# Swapping residues in a minibinder against an AlwI family endonuclease

The target is an AlwI family type II restriction endonuclease from *Streptococcus alactolyticus*.

Target sequence: MPISTAGGGKSDIIGDYGKFNIGIEVTLSTGQKQFEMEGEPVSRHIGEMQVEKPTFGIFIADSLNETVINHFYTLSHQKSKIYNGTVDIIPMDTRTFIEFFKQATCKNIEPEELYSIHEHSILVSKQMLIEDKTEEDWHNSVIQKVFEIVG

Starting binder: SDPEDVMEEGVEKLLEIIDRAKKKKKKDDDSDDDDDGSDDDDDAHEEVIEVIAKLLSVIPLWRRRRRRR

Backbone model:
Amino acid sequence: MPISTAGGGKSDIIGDYGKFNIGIEVTLSTGQKQFEMEGEPVSRHIGEMQVEKPTFGIFIADSLNETVINHFYTLSHQKSKIYNGTVDIIPMDTRTFIEFFKQATCKNIEPEELYSIHEHSILVSKQMLIEDKTEEDWHNSVIQKVFEIVG
Amino acid sequence: SDPEDVMEEGVEKLLEIIDRAKKKKKKDDDSDDDDDGSDDDDDAHEEVIEVIAKLLSVIPLWRRRRRRR
Repeated sequence: MPISTAGGGKSDIIGDYGKFNIGIEVTLSTGQKQFEMEGEPVSRHIGEMQVEKPTFGIFIADSLNETVINHFYTLSHQKSKIYNGTVDIIPMDTRTFIEFFKQATCKNIEPEELYSIHEHSILVSKQMLIEDKTEEDWHNSVIQKVFEIVG
Repeated sequence: SDPEDVMEEGVEKLLEIIDRAKKKKKKDDDSDDDDDGSDDDDDAHEEVIEVIAKLLSVIPLWRRRRRRR
């Protein structure tokens, strides 16, 4: 699939899989500044893309700020009129990305398998909300799904 | 051109960029908010994006050439 790096107003890396896109956002920011600098722009980039074509995001940071994880958890079960639905962005620290990448090179992954991560994320987000669970529970479940796809 | 070499070099580069960024943040705790730090951060950010894109291109799903974009 073609990969492109975008200028301002779009995700850092965009994967086009025909029926859907994946927007990848990368930051070197940490702590409270991570949420202040990235929370809204990352969400807007994915939200704007999904209006035109099914899209979900991956947010890669060396260390994930808890407020950022909670922000993405909330978006994944809160419908937005502006973006015609929920916005799904899967947070992933660099250690998780490296391990995912190493396992992914050993397997032929079909686009539908990548999309199933998004489907799982949305389903679990709603389940965790109903069960009065937390963003950590959602995040752990989604990362488990990621490794089930490559393992 | 060996995928294993590209993976190892890319992973090492990624960790290097991250470590370099952490050391800069320790320094910035006591320093002025001038734009010199912003220029260095922009270069590191572009570099990490490039490394991650290169790593992703090694994965079979993302390595496939496309005739159209």

Every structure and binding effect described here is computed, and none has been measured.

## 1. V48M/L55M/W62F

All three swaps sit in the binder's second helix. V48 packs against target V26 and L28, L55 against F101, and W62 against Y17.

The variant is predicted to improve binding and becomes the best design so far. M48 adds target T27, M55 adds F97, and F62 trades Y17 for F100. Flexible methionines may fit this largely nonpolar surface more closely, though no swap can be credited alone.

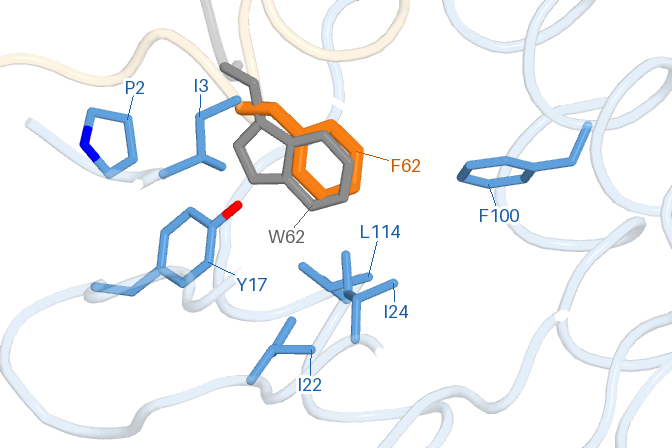
W62F near target Y17, I24 and F100, with the old side chain gray, the new one orange and target residues blue. Throughout, dashed lines are the polar contacts of just the one model drawn; a bond that most other predictions lack is treated as absent in the text.

## 2. K25R/P60E

K25, in the first helix, hydrogen-bonds to target T30. P60, in the second, has no steady contact.

This pair is computed to be favorable and is carried forward. The binder shifts, and R25 forms a hydrogen bond to the target's L28 backbone and a salt bridge with D62. E60 meets target P2 and hydrogen-bonds to Y17. These polar links could explain the gain, as could removing a proline from a helix.

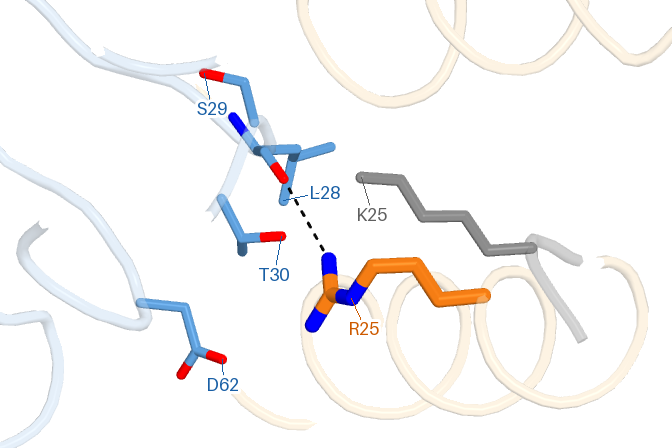
K25R beside target L28, T30 and D62.

## 3. H45R/E50G

In the second helix, H45 rests on target V26 and hydrogen-bonds to its backbone. E50 has no lasting partner.

The swaps are predicted to be neutral and are not kept. R45 retains the backbone bond and adds a salt bridge with target D12, while G50 makes no steady contact. Glycine's poor helix propensity may offset the added bridge.

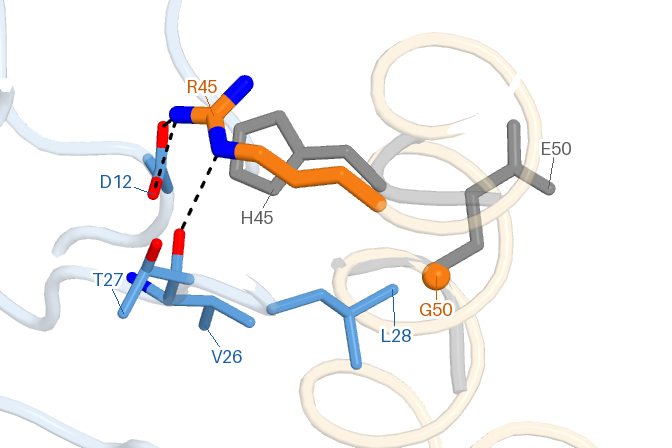
H45R/E50G with target D12, V26 and L28.

## 4. R25H/L56F

R25 links to the target's L28 backbone and D62. L56, in the second helix, lies against target I3 and F97.

Compared with the best design so far, this is expected to be a weaker binder. H25 only grazes target L28 and T30, while F56 adds I24. The lost polar links may matter, or the rigid ring at 56 may fit poorly.

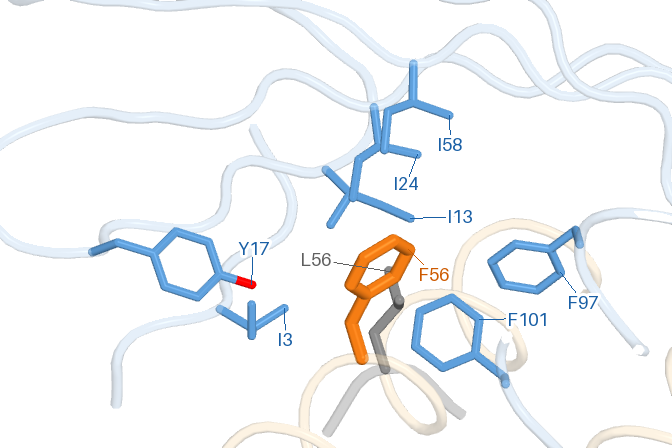
L56F among target I3, I24 and F97.

## 5. A53L/L61F/R63Q

Along the second helix, A53 touches target I13, L61 has no steady contact, and R63 brushes the loop around target N108.

The changes are predicted to be tolerated, with no gain to carry forward. L53 reaches target S4, Q63 hydrogen-bonds to the backbone of K107 and I109, and F61 finds no partner. Added contacts need not improve a prediction.

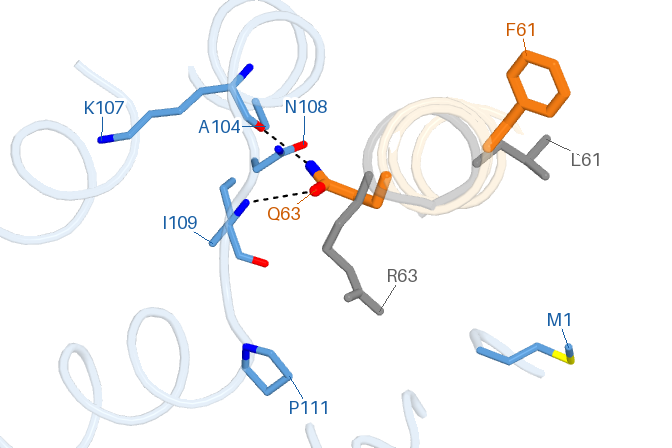
R63Q/L61F near target K107, N108 and I109.

## 6. V11N/L61D

V11 packs from the first helix against target I98 and F101. L61 has no regular partner.

This variant is computed to be unfavorable. N11 keeps target I98 but loses F101, and D61 hardly reaches M1. A polar amide is probably a poor match for this hydrophobic patch.

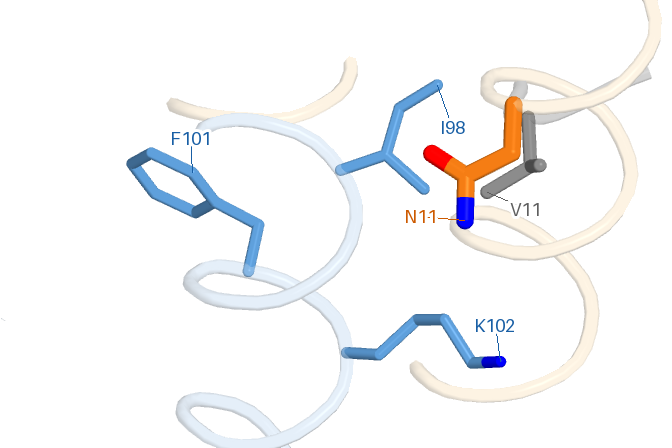
V11N beside target I98 and F101.

## 7. V11I/L14F/E60F

V11 contacts target I98 and F101, and nearby L14 contacts F97 and I98. E60 touches target P2 and hydrogen-bonds to Y17.

The combination is predicted to be severely damaging. I11 adds target K102 and F14 adds T94, but F60 loses both partners. The larger side chains may crowd the target's helix, and the missing hydrogen bond could contribute.

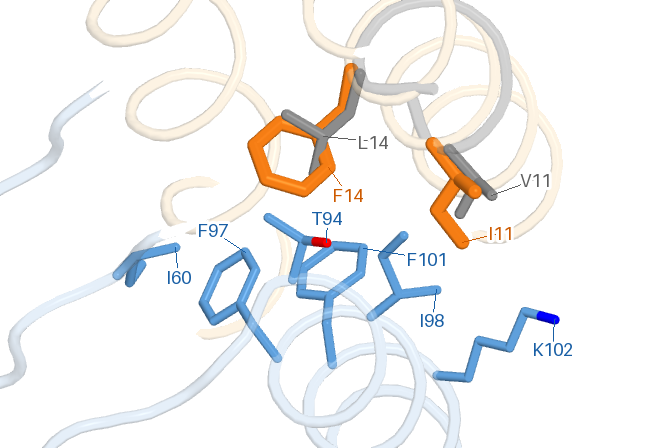
L14F/V11I against target T94, F97, I98 and F101.

## 8. I17Y/R64Y/R66W

I17, in the first helix, rests on target L28. Near the binder's C-terminus, R64 skims target M1 and P2, while R66 hydrogen-bonds to the T105 backbone and touches C106.

A much weaker binder is expected. Neither tyrosine holds a contact, and W66 lands on a different patch, including target I13, Y17 and I24. The binder shifts, and V11 loses target F101 and L56 loses I3, suggesting that the new packing costs established contacts.

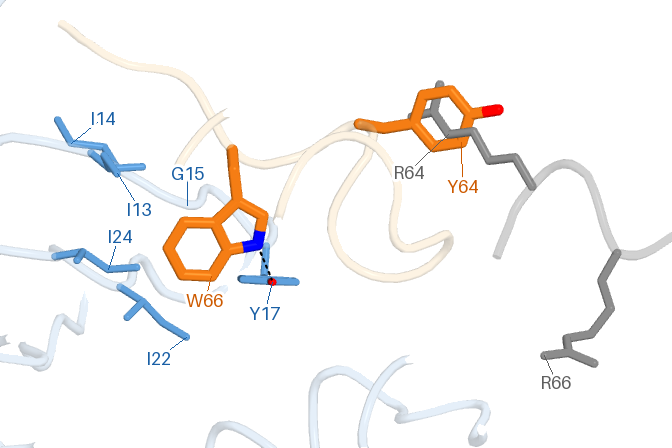
R66W/R64Y with target I13, Y17 and I24, the old binder laid onto the new pose.

## 9. V11A/S57D

V11 lies against target I98 and F101. S57, in the second helix, is at the fringe of target M1 and I3.

These swaps are predicted to impair binding. A11 loses target F101, as N11 did, and D57 remains marginal. Alanine seems too short to span the patch, although the new charge at 57 may share the blame.

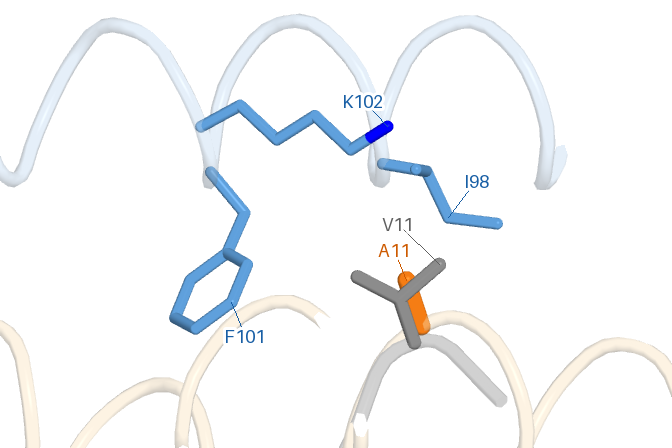
A binder with V11A, beside target I98 and F101.

## 10. R25Y/I49L

R25 bonds to the target's L28 backbone and D62. I49, in the second helix, packs against target T5, D12, I13 and V26.

The pair is predicted to be strongly deleterious. Y25 loses both polar links, and L49 gives up target T5 and V26. Leucine branches farther from the backbone than isoleucine and may fit differently, but contacts alone do not explain so large a drop.

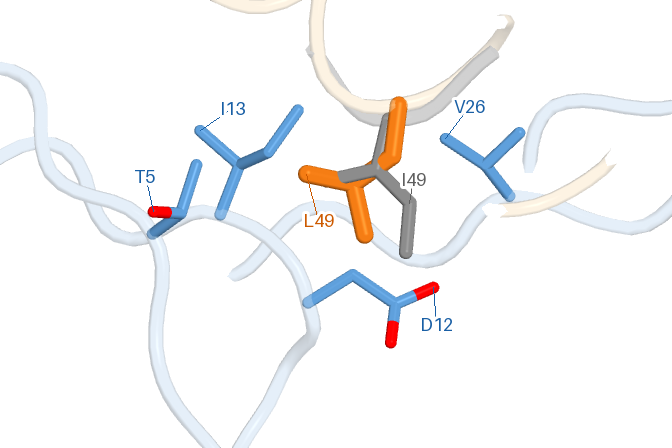
I49L among target T5, D12, I13 and V26.

## 11. I49T/S57W

I49 touches target T5, D12, I13 and V26, while S57 only brushes M1 and I3.

This variant is predicted to be neutral, so the best design so far stands. T49 loses the same partners as L49, but W57 packs on target I3 and H45 gains a hydrogen bond to D12. These may compensate, or threonine's isoleucine-like branching may suit the site.

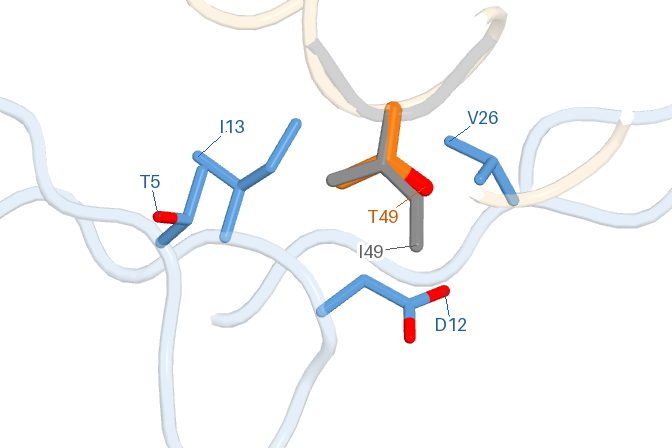
I49T with target T5, D12, I13 and V26.

## 12. I49R/A53L/R66H

I49 covers target T5, D12, I13 and V26, and A53 also touches I13. R66 holds the target's T105 backbone and C106.

The result is computed to be highly unfavorable. R49 and L53 touch only target I13, H66 disengages, and the binder shifts. A53L appeared in a neutral variant, so suspicion falls on the other swaps, particularly the long, charged arginine at a packing position.

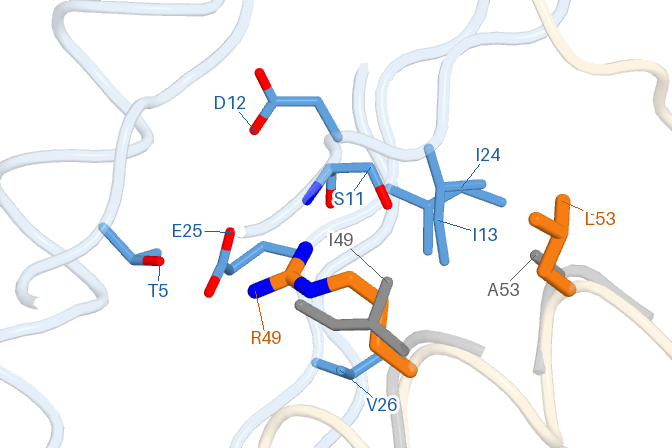
I49R/A53L near target D12, I13 and V26.

## 13. L56K/I59A/R64M

In the second helix, L56 packs against target I3 and F97, and I59 against F101 and A104. R64 grazes target M1 and P2.

Binding is predicted to weaken. K56 trades its partners for target F101, A59 keeps only glancing contact, and M64 has none. Adding charge and removing bulk probably both undermine hydrophobic packing.

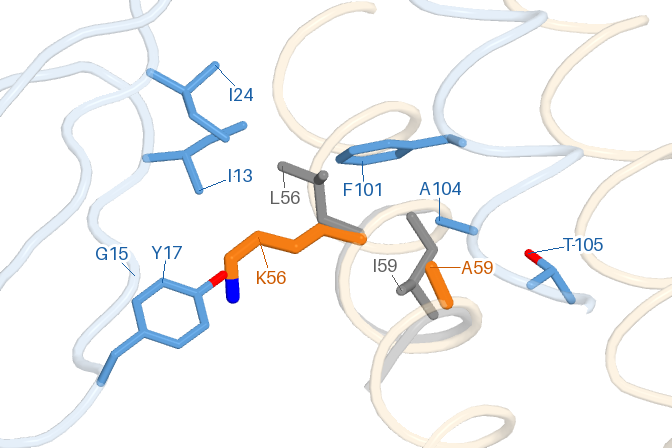
L56K/I59A near target I24, F101 and A104.

## 14. I18L/F62L/R66T

I18, in the first helix, contacts target D62 and T94. Binder F62 rests on target T105, whose backbone bonds to R66.

The swaps are predicted to be tolerated but bring no gain and are dropped. Both leucines preserve the old contacts, while T66 merely brushes target N108. The backbone bond from R66 appears dispensable here.

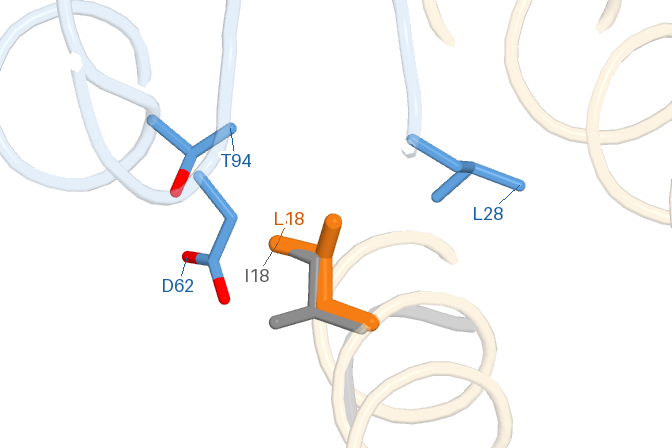
I18L beside target L28, D62 and T94.

## 15. R25F/A44M

R25 makes its polar links to target L28 and D62. A44, in the second helix, lightly touches L28.

No real change in binding is expected, and the variant is not kept. F25 packs on target L28, while M44 stays peripheral. Nonpolar packing may replace arginine's bonds, something the more weakly engaged H25 and Y25 did not offer.

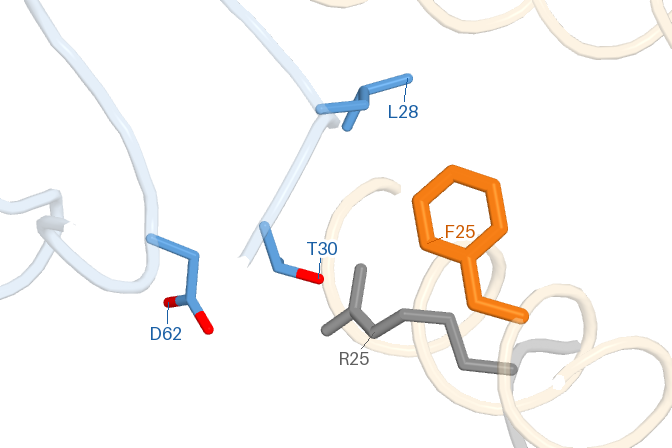
R25F near target L28, T30 and D62.

## 16. V6Q/G37L

Neither V6, in the first helix, nor G37, in the loop between the helices, has a steady target contact.

This pair is predicted to be advantageous and becomes the best design so far. L37 packs against target M37, and Q6 remains uninvolved. Elsewhere, R63 gains a hydrogen bond to the target's I109 backbone and R66 one to N108. The new hydrophobic contact is a plausible cause, though the swaps are not tested separately.

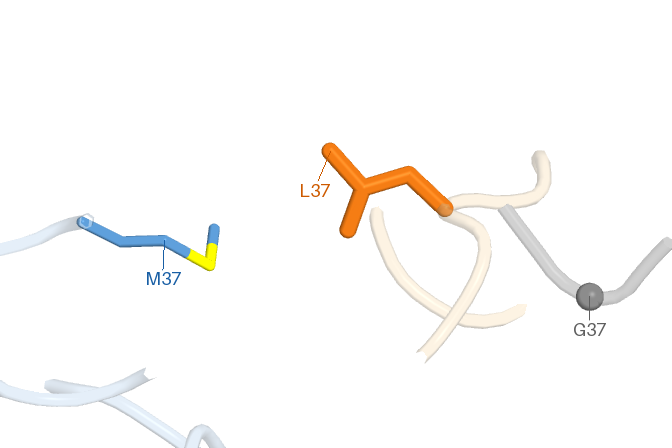
G37L beside target M37, the old binder laid onto the new pose.

## 17. L37M/R63I

Binder L37 touches target M37, and R63 hydrogen-bonds to the target's I109 backbone.

The variant is predicted to be deleterious. The new methionine makes no steady contact, and I63, whose side chain cannot hydrogen-bond, packs on target P111. R66 also loses its backbone bonds to target T105 and K107. Both the loop and the helix end seem to loosen.

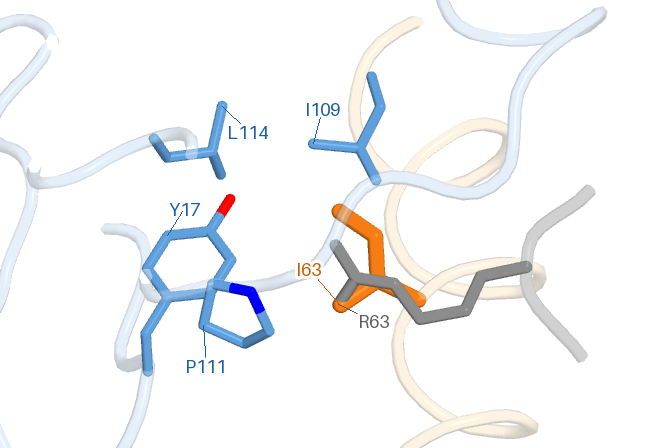
R63I near target I109 and P111, the old binder laid onto the new pose.

## 18. L14V/R25I/I49D

L14 packs against target F97 and I98, R25 bonds to the L28 backbone, and I49 contacts D12, I13 and V26.

These swaps are predicted to impair binding severely. The binder cannot be placed with confidence, so its new contacts are unknown. D49 may be repelled by target D12, and the shorter V14 may leave a gap.

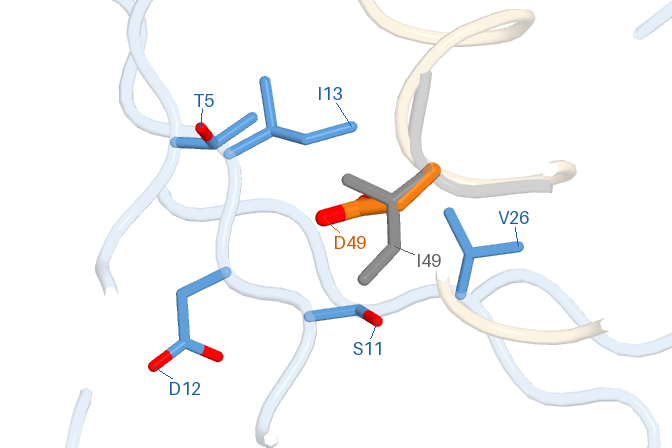
I49D with target D12, I13 and V26.

## The final design

The overall best is variant 16, which carries V6Q/K25R/G37L/V48M/L55M/P60E/W62F. It is expected to be a much stronger binder than the start, and its interface is modelled with confidence.

Final binder: SDPEDQMEEGVEKLLEIIDRAKKKRKKDDDSDDDDDLSDDDDDAHEEMIEVIAKMLSVIELFRRRRRRR

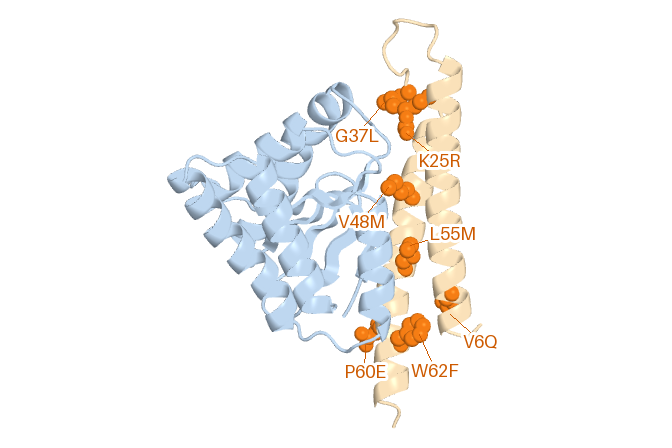
The final complex, with the target pale blue, the binder pale orange and the side chains that differ from the start as orange spheres.

## What this target wants

The predictions favor well-fitted hydrophobic side chains on both binder helices. M7, V11, L14, L15, M55, L56, V58 and I59 cover the target helix bearing F97, I98 and F101. M48, I49 and I52 cover the strands around target I13 and V26, and L37 extends the interface to target M37.

Around this core, they favor hydrogen-bond donors facing the target's backbone, as at binder positions 25, 45, 63 and 66, and a positive charge such as K22 near target D62. There is some latitude, since variants carrying F25, T49, Q63 or T66 are predicted to be neutral.

Because the swaps come in groups, the cautions are inferences. The predictions favor keeping valine at binder position 11 and leucine at 14, 37 and 56. They argue against charge at 49 or 56, trimming I59, and crowding the C-terminal end with aromatic rings.